The site on this target, a methyltransferase-like protein from Pseudomonadota, posed a problem of mixed chemistry. Acidic and basic side chains lay among histidines, aromatic rings and small nonpolar patches, so a binder had to cover hydrophobic surface while accommodating charges of both signs.

Target sequence: MTCPVCESGELQSFQRVKDTVYSRCPVCEATVMDPAHWLTPEQEREIYDLHDNHPDDPGYRRFLSKLTVPLLERLPEGAHGLDFGCGPGPALARMMEAAGMSVSLYDPFFHPEPTALDQCYDFVTCTEVVEHLHRPHEVFLELNRLLKPGGLLGVMTCFQNDDSKFANWHYRRDPTHVVFYREATMAWLADSLEWTMEVPVKDVVLFRKP

The starting design was a three-helix minibinder of 70 residues: PEGMNPQEQLPYYRKNFLKLMGMVRILGDPEIEDVMDEVSLAIEENDAYRLAKLMERINRLVAEFRRRHQ

All structures and binding outcomes here were predicted by computer, and none was measured experimentally. The binder's first two helices made most of the contacts, and its third reached the target's Arg62. Each trial edited the working design, meaning the best binder up to that point.

## Trial 1: Glu44→Asp

Glu44, in the binder's second helix, formed a salt bridge with the target's Arg173. Shortening it to aspartate was computed to be favorable, and the edit was kept. Asp44 held that bridge and added one to the target's Lys18, so the shorter side chain may have placed its charge better near these basic residues.

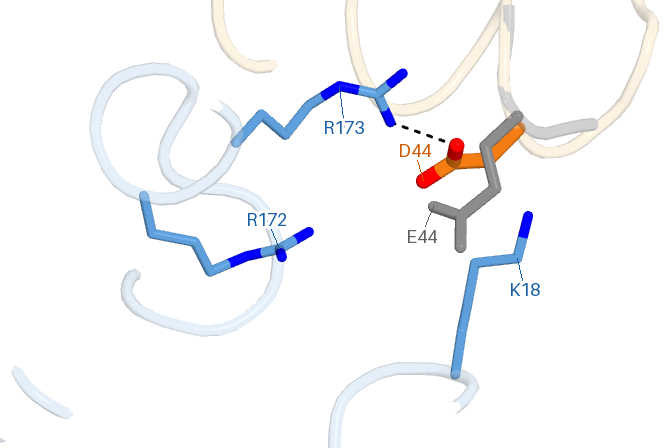
Glu44→Asp, with the old side chain in gray, the new one in orange, and the target's Lys18, Arg172 and Arg173 in blue. Dashes in these pictures mark polar contacts in a single prediction; some don't hold up in repeat predictions, and the text doesn't count them.

## Trial 2: Gly22→Arg/Asn46→Glu

Gly22, in the first helix, only grazed the target's His51, while Asn46 sat in a loop without lasting target contact. Together the edits were predicted to strengthen binding, and both entered the working design. Arg22 lay against His51, the binder's Phe65 regained contact with the target's Arg62, and Glu46 found no steady partner. The arginine's reach offered a plausible explanation, but neither edit was tested alone.

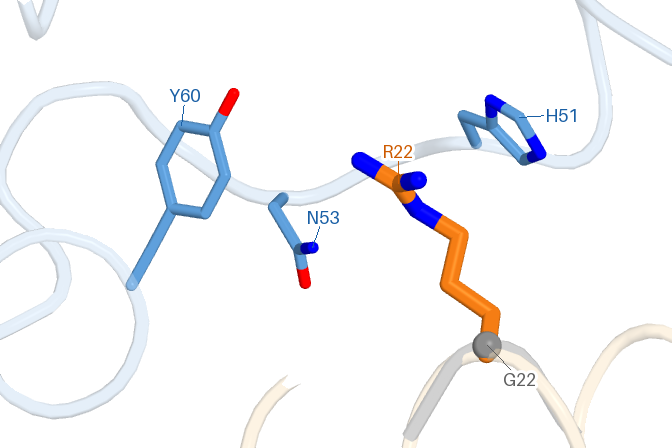
Gly22→Arg beside the target's His51, Asn53 and Tyr60.

## Trial 3: Leu18→Tyr

Leu18, in the first helix, rested against the target's Ile47, Asp174 and Pro175. Tyrosine here was computed to be unfavorable, so leucine stayed. The ring kept all those neighbors and also reached the target's Leu50, leaving no obvious explanation in the contacts.

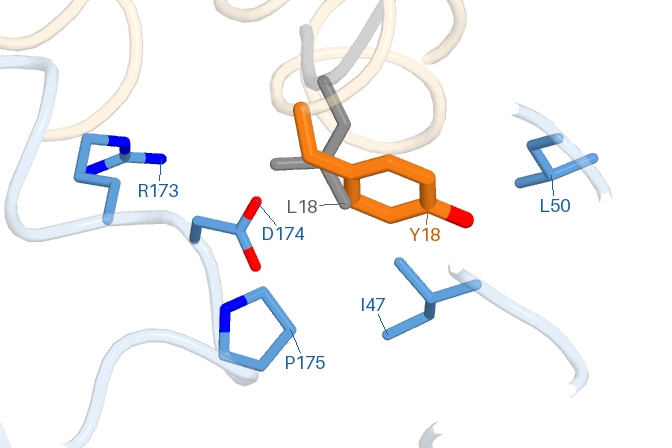
Leu18→Tyr among the target's Ile47, Leu50, Asp174 and Pro175.

## Trial 4: Ile26→Lys

Farther along that helix, Ile26 nestled against the target's Tyr60 and Phe63. Lysine was predicted to weaken binding greatly and was discarded. It touched Tyr60 but lost Phe63, and the binder's Leu18 parted from the target's Ile47. A new salt bridge from the binder's Arg22 to the target's Asp174 did not compensate. The aromatic patch probably suited a branched hydrocarbon better than a charge that needs water around it.

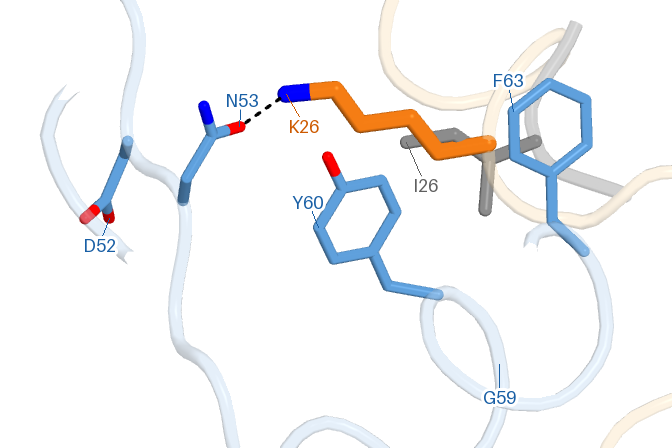
Ile26→Lys near the target's Gly59, Tyr60 and Phe63.

## Trial 5: Arg22→Asp/Ser40→Gln

Arg22 leaned on the target's His51, while Ser40, in the second helix, touched the target's His170 and hydrogen-bonded to its Arg173. The pair of edits was computed to be strongly unfavorable and was dropped. The binder could no longer be placed reliably on the target, so there were no contacts to interpret. Charge reversal, added bulk or both might have been responsible.

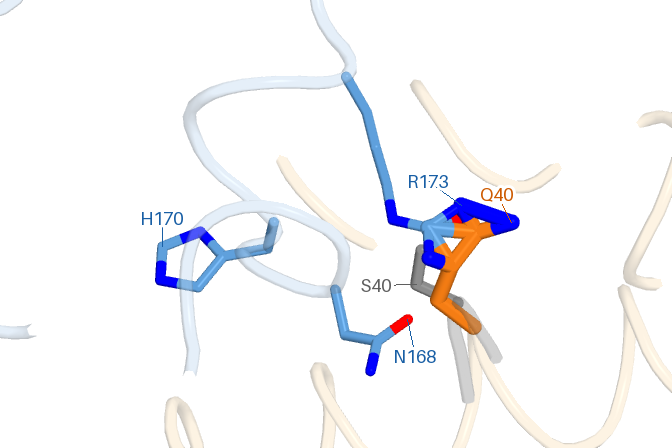
Ser40→Gln with the target's Asn168, His170 and Arg173.

## Trial 6: Ser40→Leu

This edit replaced only the serine beside the target's His170 and Arg173. Predicted binding weakened, and serine remained. Leu40 touched both residues without the hydrogen bond, while the binder's Phe17 lost contact with both. The larger side chain may have crowded out its neighbor.

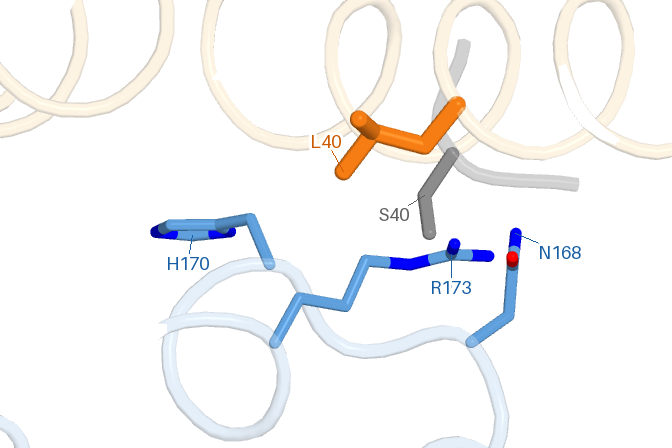
Ser40→Leu beside the target's Asn168, His170 and Arg173.

## Trial 7: Glu33→Pro

Glu33, in the second helix, touched the target's His170 and paired with its Lys202, although the target's acidic Asp203 was also close. Proline was computed to be highly unfavorable and was not kept. Its backbone hydrogen-bonded to His170, but the salt bridge vanished, and the binder's Arg25 lost packing against the target's Cys158 and Asp203. Both the missing charge and proline's constrained backbone could have contributed.

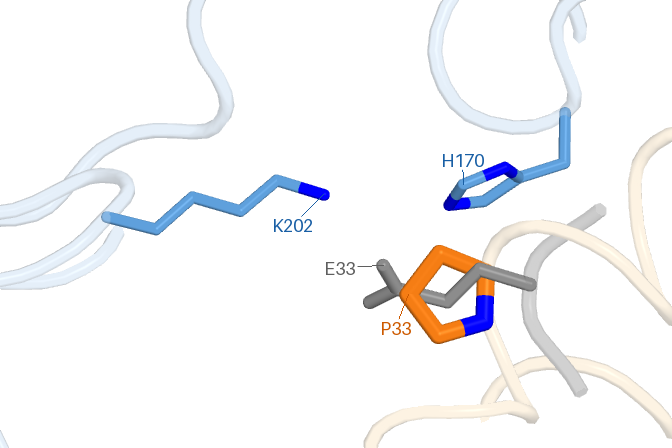
Glu33→Pro near the target's His170 and Lys202.

## Trial 8: Arg22→Tyr/Met36→Ser

Arg22 contacted the target's His51, and Met36, in the second helix, lay against its His170. A large weakening of binding was predicted, and neither edit survived. Tyr22 kept His51 and hydrogen-bonded to the target's Asn53, while Ser36 hydrogen-bonded to His170. However, the binder's Met21 lost the target's Tyr171 and Asp174. The new hydrogen bonds perhaps failed to repay the lost packing, though the cost could not be assigned to either edit.

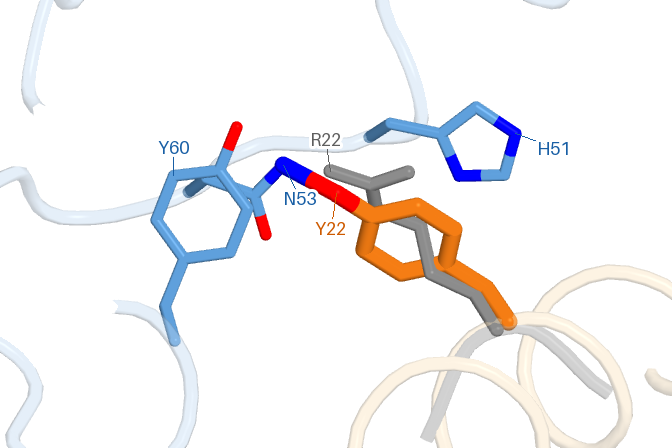
Arg22→Tyr with the target's His51, Asn53 and Tyr60.

## Trial 9: Ser40→Tyr

An aromatic side chain replaced the serine that hydrogen-bonded to the target's Arg173. This was computed to be unfavorable, leaving the working design unchanged. Tyr40 lay against the target's His170 and Arg173 but made no hydrogen bond, and the binder's Phe17 and Met36 both lost His170. As with leucine, bulk seemed to disturb neighboring contacts.

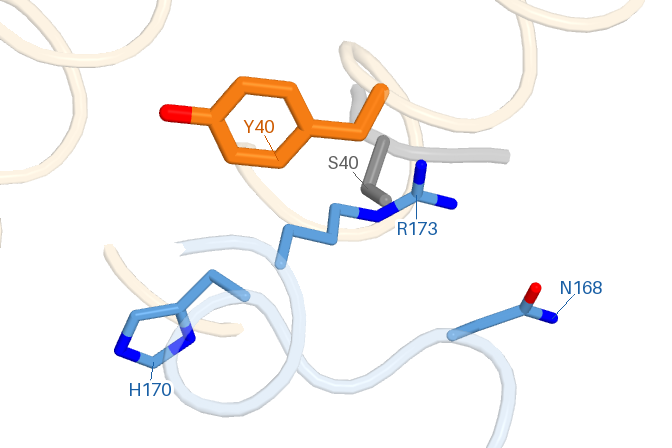
Ser40→Tyr near the target's Asn168, His170 and Arg173.

## Trial 10: Met21→Tyr

Met21, in the first helix, fitted against the target's His170, Tyr171 and Asp174. The edit was predicted to weaken binding sharply, so methionine stayed. Tyr21 preserved those contacts and added hydrogen bonds to the target's Asp174 and His177, so the contacts did not explain the loss. Possibly a rigid ring fitted less comfortably than a flexible chain.

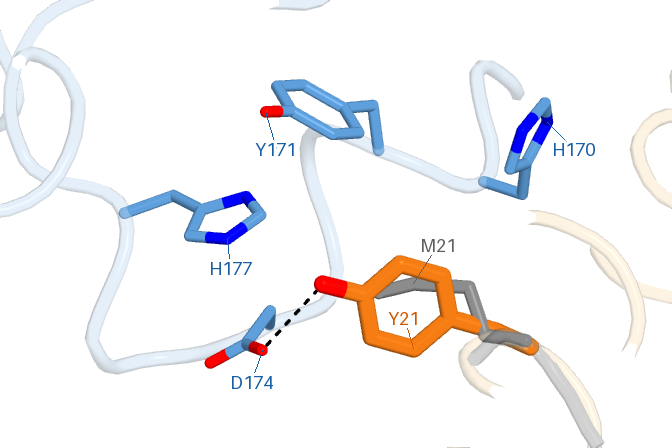
Met21→Tyr among the target's His170, Tyr171, Asp174 and His177.

## Trial 11: Phe17→Met

The ring of Phe17, in the first helix, lay against the target's His170 and Arg173. Methionine was computed to be unfavorable and was set aside. It merely brushed Arg173, which the binder's Met21 and Ser40 now packed against. A flat ring probably offered the arginine a better surface.

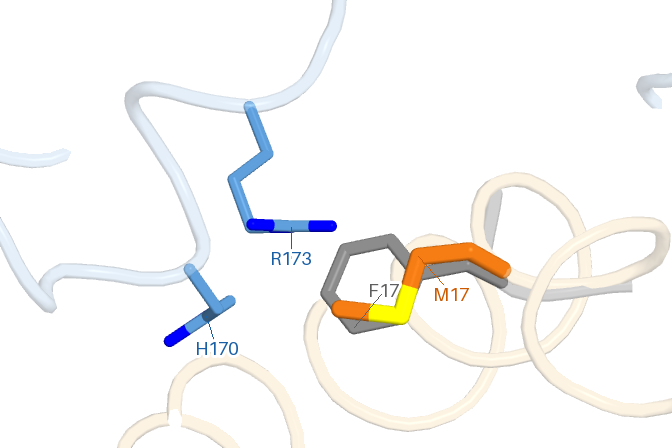
Phe17→Met beside the target's His170 and Arg173.

## Trial 12: Phe17→Arg

Arginine next replaced the same ring beside the target's His170 and Arg173. Binding was predicted to weaken, and phenylalanine was retained. Arg17 brought its positive charge close to Arg173, likely exchanging useful packing for repulsion.

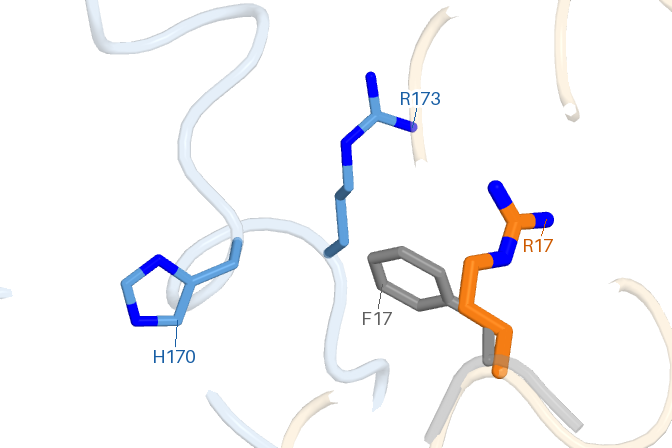
Phe17→Arg with the target's His170 and Arg173.

## Trial 13: Leu27→Glu

Leu27, in the first helix, made only glancing contact with the target's Arg62. Glutamate was computed to be very unfavorable and was rejected. It formed a salt bridge with Arg62, while the binder's Arg25 lost packing against the target's Asp203. These changes hardly explained so large a penalty; leucine may have helped hold the binder's own helices together.

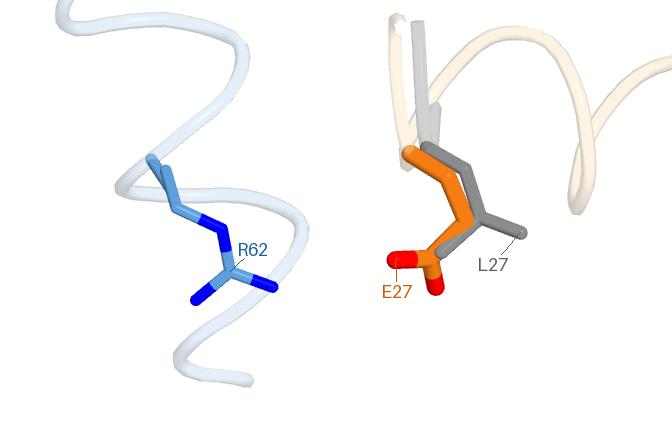
Leu27→Glu beside the target's Arg62.

## Trial 14: Ser40→Gly

This edit removed the side chain that touched the target's His170 and hydrogen-bonded to its Arg173. It was predicted to strengthen binding and joined the working design. Gly40 scarcely reached Arg173, and the binder's Phe17 and Leu41 lost the target's His170 and Asn168, respectively. The contacts alone gave no reason for the gain, but the leucine and tyrosine results suggested that room mattered more here than the hydrogen bond.

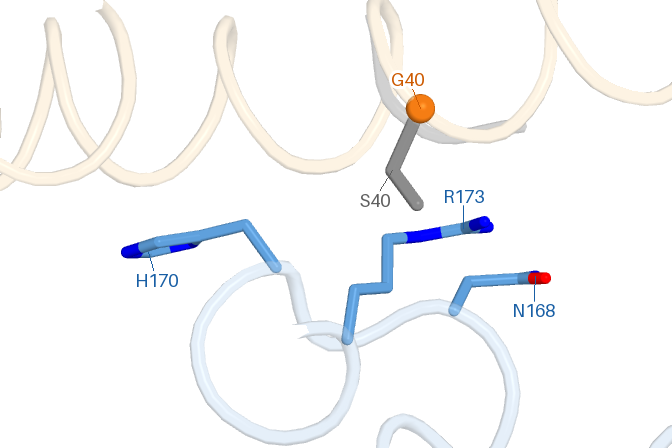
Ser40→Gly near the target's Asn168, His170 and Arg173.

## Trial 15: Glu33→Gly/Gly40→Ala

Glu33 bridged to the target's Lys202 and held its His170 through packing and a backbone hydrogen bond, while Gly40 skimmed its Arg173. The combination was computed to be unfavorable and was not adopted. Gly33 kept only the backbone bond, and Ala40 settled against Arg173. Losing the salt bridge was a plausible cost, as with proline, but the added methyl at position 40 could also have mattered.

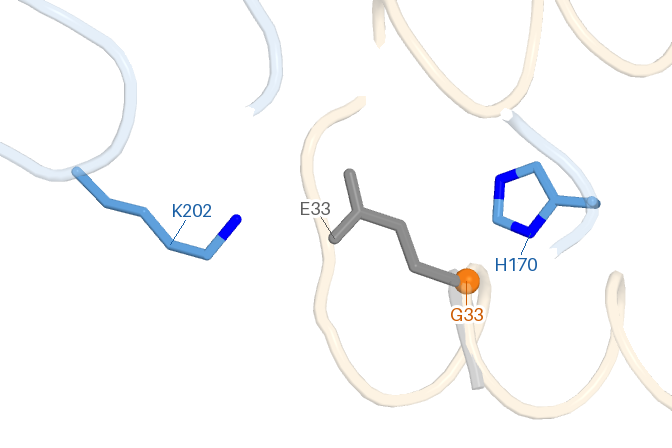
Glu33→Gly with the target's His170 and Lys202.

## Trial 16: Phe17→Arg alongside Gly40

With glycine at position 40, Phe17 touched only the target's Arg173. Arginine was again predicted to weaken binding, and the ring stayed. Like charges sat close together once more, suggesting that the extra room had not relieved the repulsion.

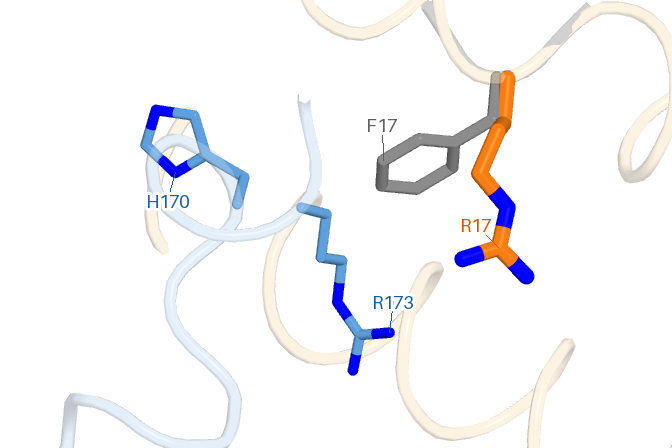
Phe17→Arg near the target's His170 and Arg173.

## Trial 17: Asp37→Gln/Phe65→Trp

Asp37, in the second helix, touched the target's Asn168 and Trp169 and hydrogen-bonded to both the backbone and side chain of its His170. Phe65, in the third helix, rested on the target's Arg62. These edits were computed to be strongly unfavorable and were discarded. Trp65 kept Arg62, but Gln37 lost the hydrogen bonds and only brushed the target's Lys165 and Asn168. The binder's Met36 also left His170. The contacts pointed toward position 37, although no trial separated the edits.

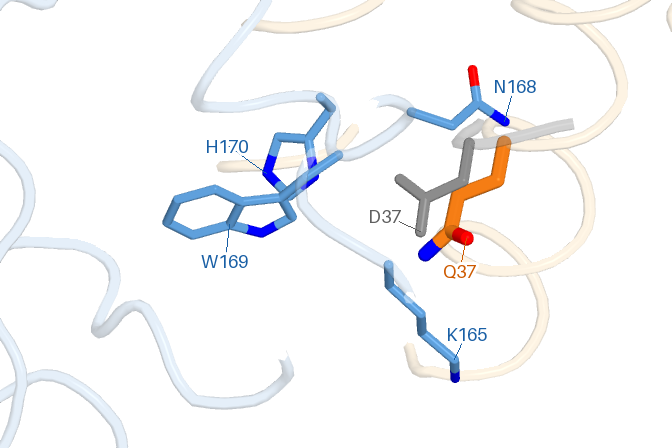
Asp37→Gln among the target's Lys165, Asn168, Trp169 and His170.

## What the target wants from a binder

The best design came from trial 14 and carried Gly22→Arg/Ser40→Gly/Glu44→Asp/Asn46→Glu. It was predicted to bind far better than the starting design, with a confidently modelled interface.

Final sequence: PEGMNPQEQLPYYRKNFLKLMRMVRILGDPEIEDVMDEVGLAIDEEDAYRLAKLMERINRLVAEFRRRHQ

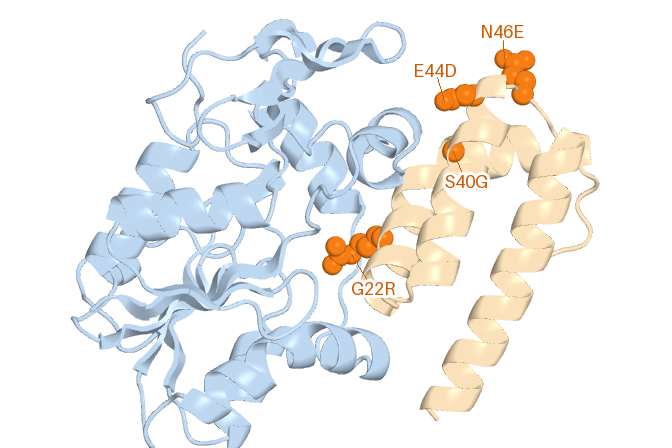
The final complex, with the target in pale blue, the binder in pale orange, and side chains that differ from the start as orange spheres.

On the binder's first helix, the predictions favored nonpolar packing: aromatic Phe17 against the target's Arg173, Leu18 against its Ile47 and Pro175, flexible Met21 against its His170 and Asp174, and Ile26 against its Tyr60 and Phe63. The binder's Arg22, favored together with Glu46, ended up touching the target's His51 and hydrogen-bonding to its Asn53. The binder's Arg25 bridged to the target's Glu128 and Asp203 but was never varied.

On the second helix, the predictions favored designs that surrounded the target's His170 with acidic Glu33, nonpolar Met36 and hydrogen-bonding Asp37, although the last two were changed only in paired edits. Glu33 also paired with the target's Lys202. Near the target's Arg173, glycine did best at binder position 40, and the shorter acid at position 44.

The predictions argued against bulk at binder position 40, tyrosine at 18 or 21, positive charge at 17 or 26, glutamate at 27 and proline at 33. Overall, they favored preserving the existing nonpolar side chains over trading them for extra hydrogen bonds or salt bridges.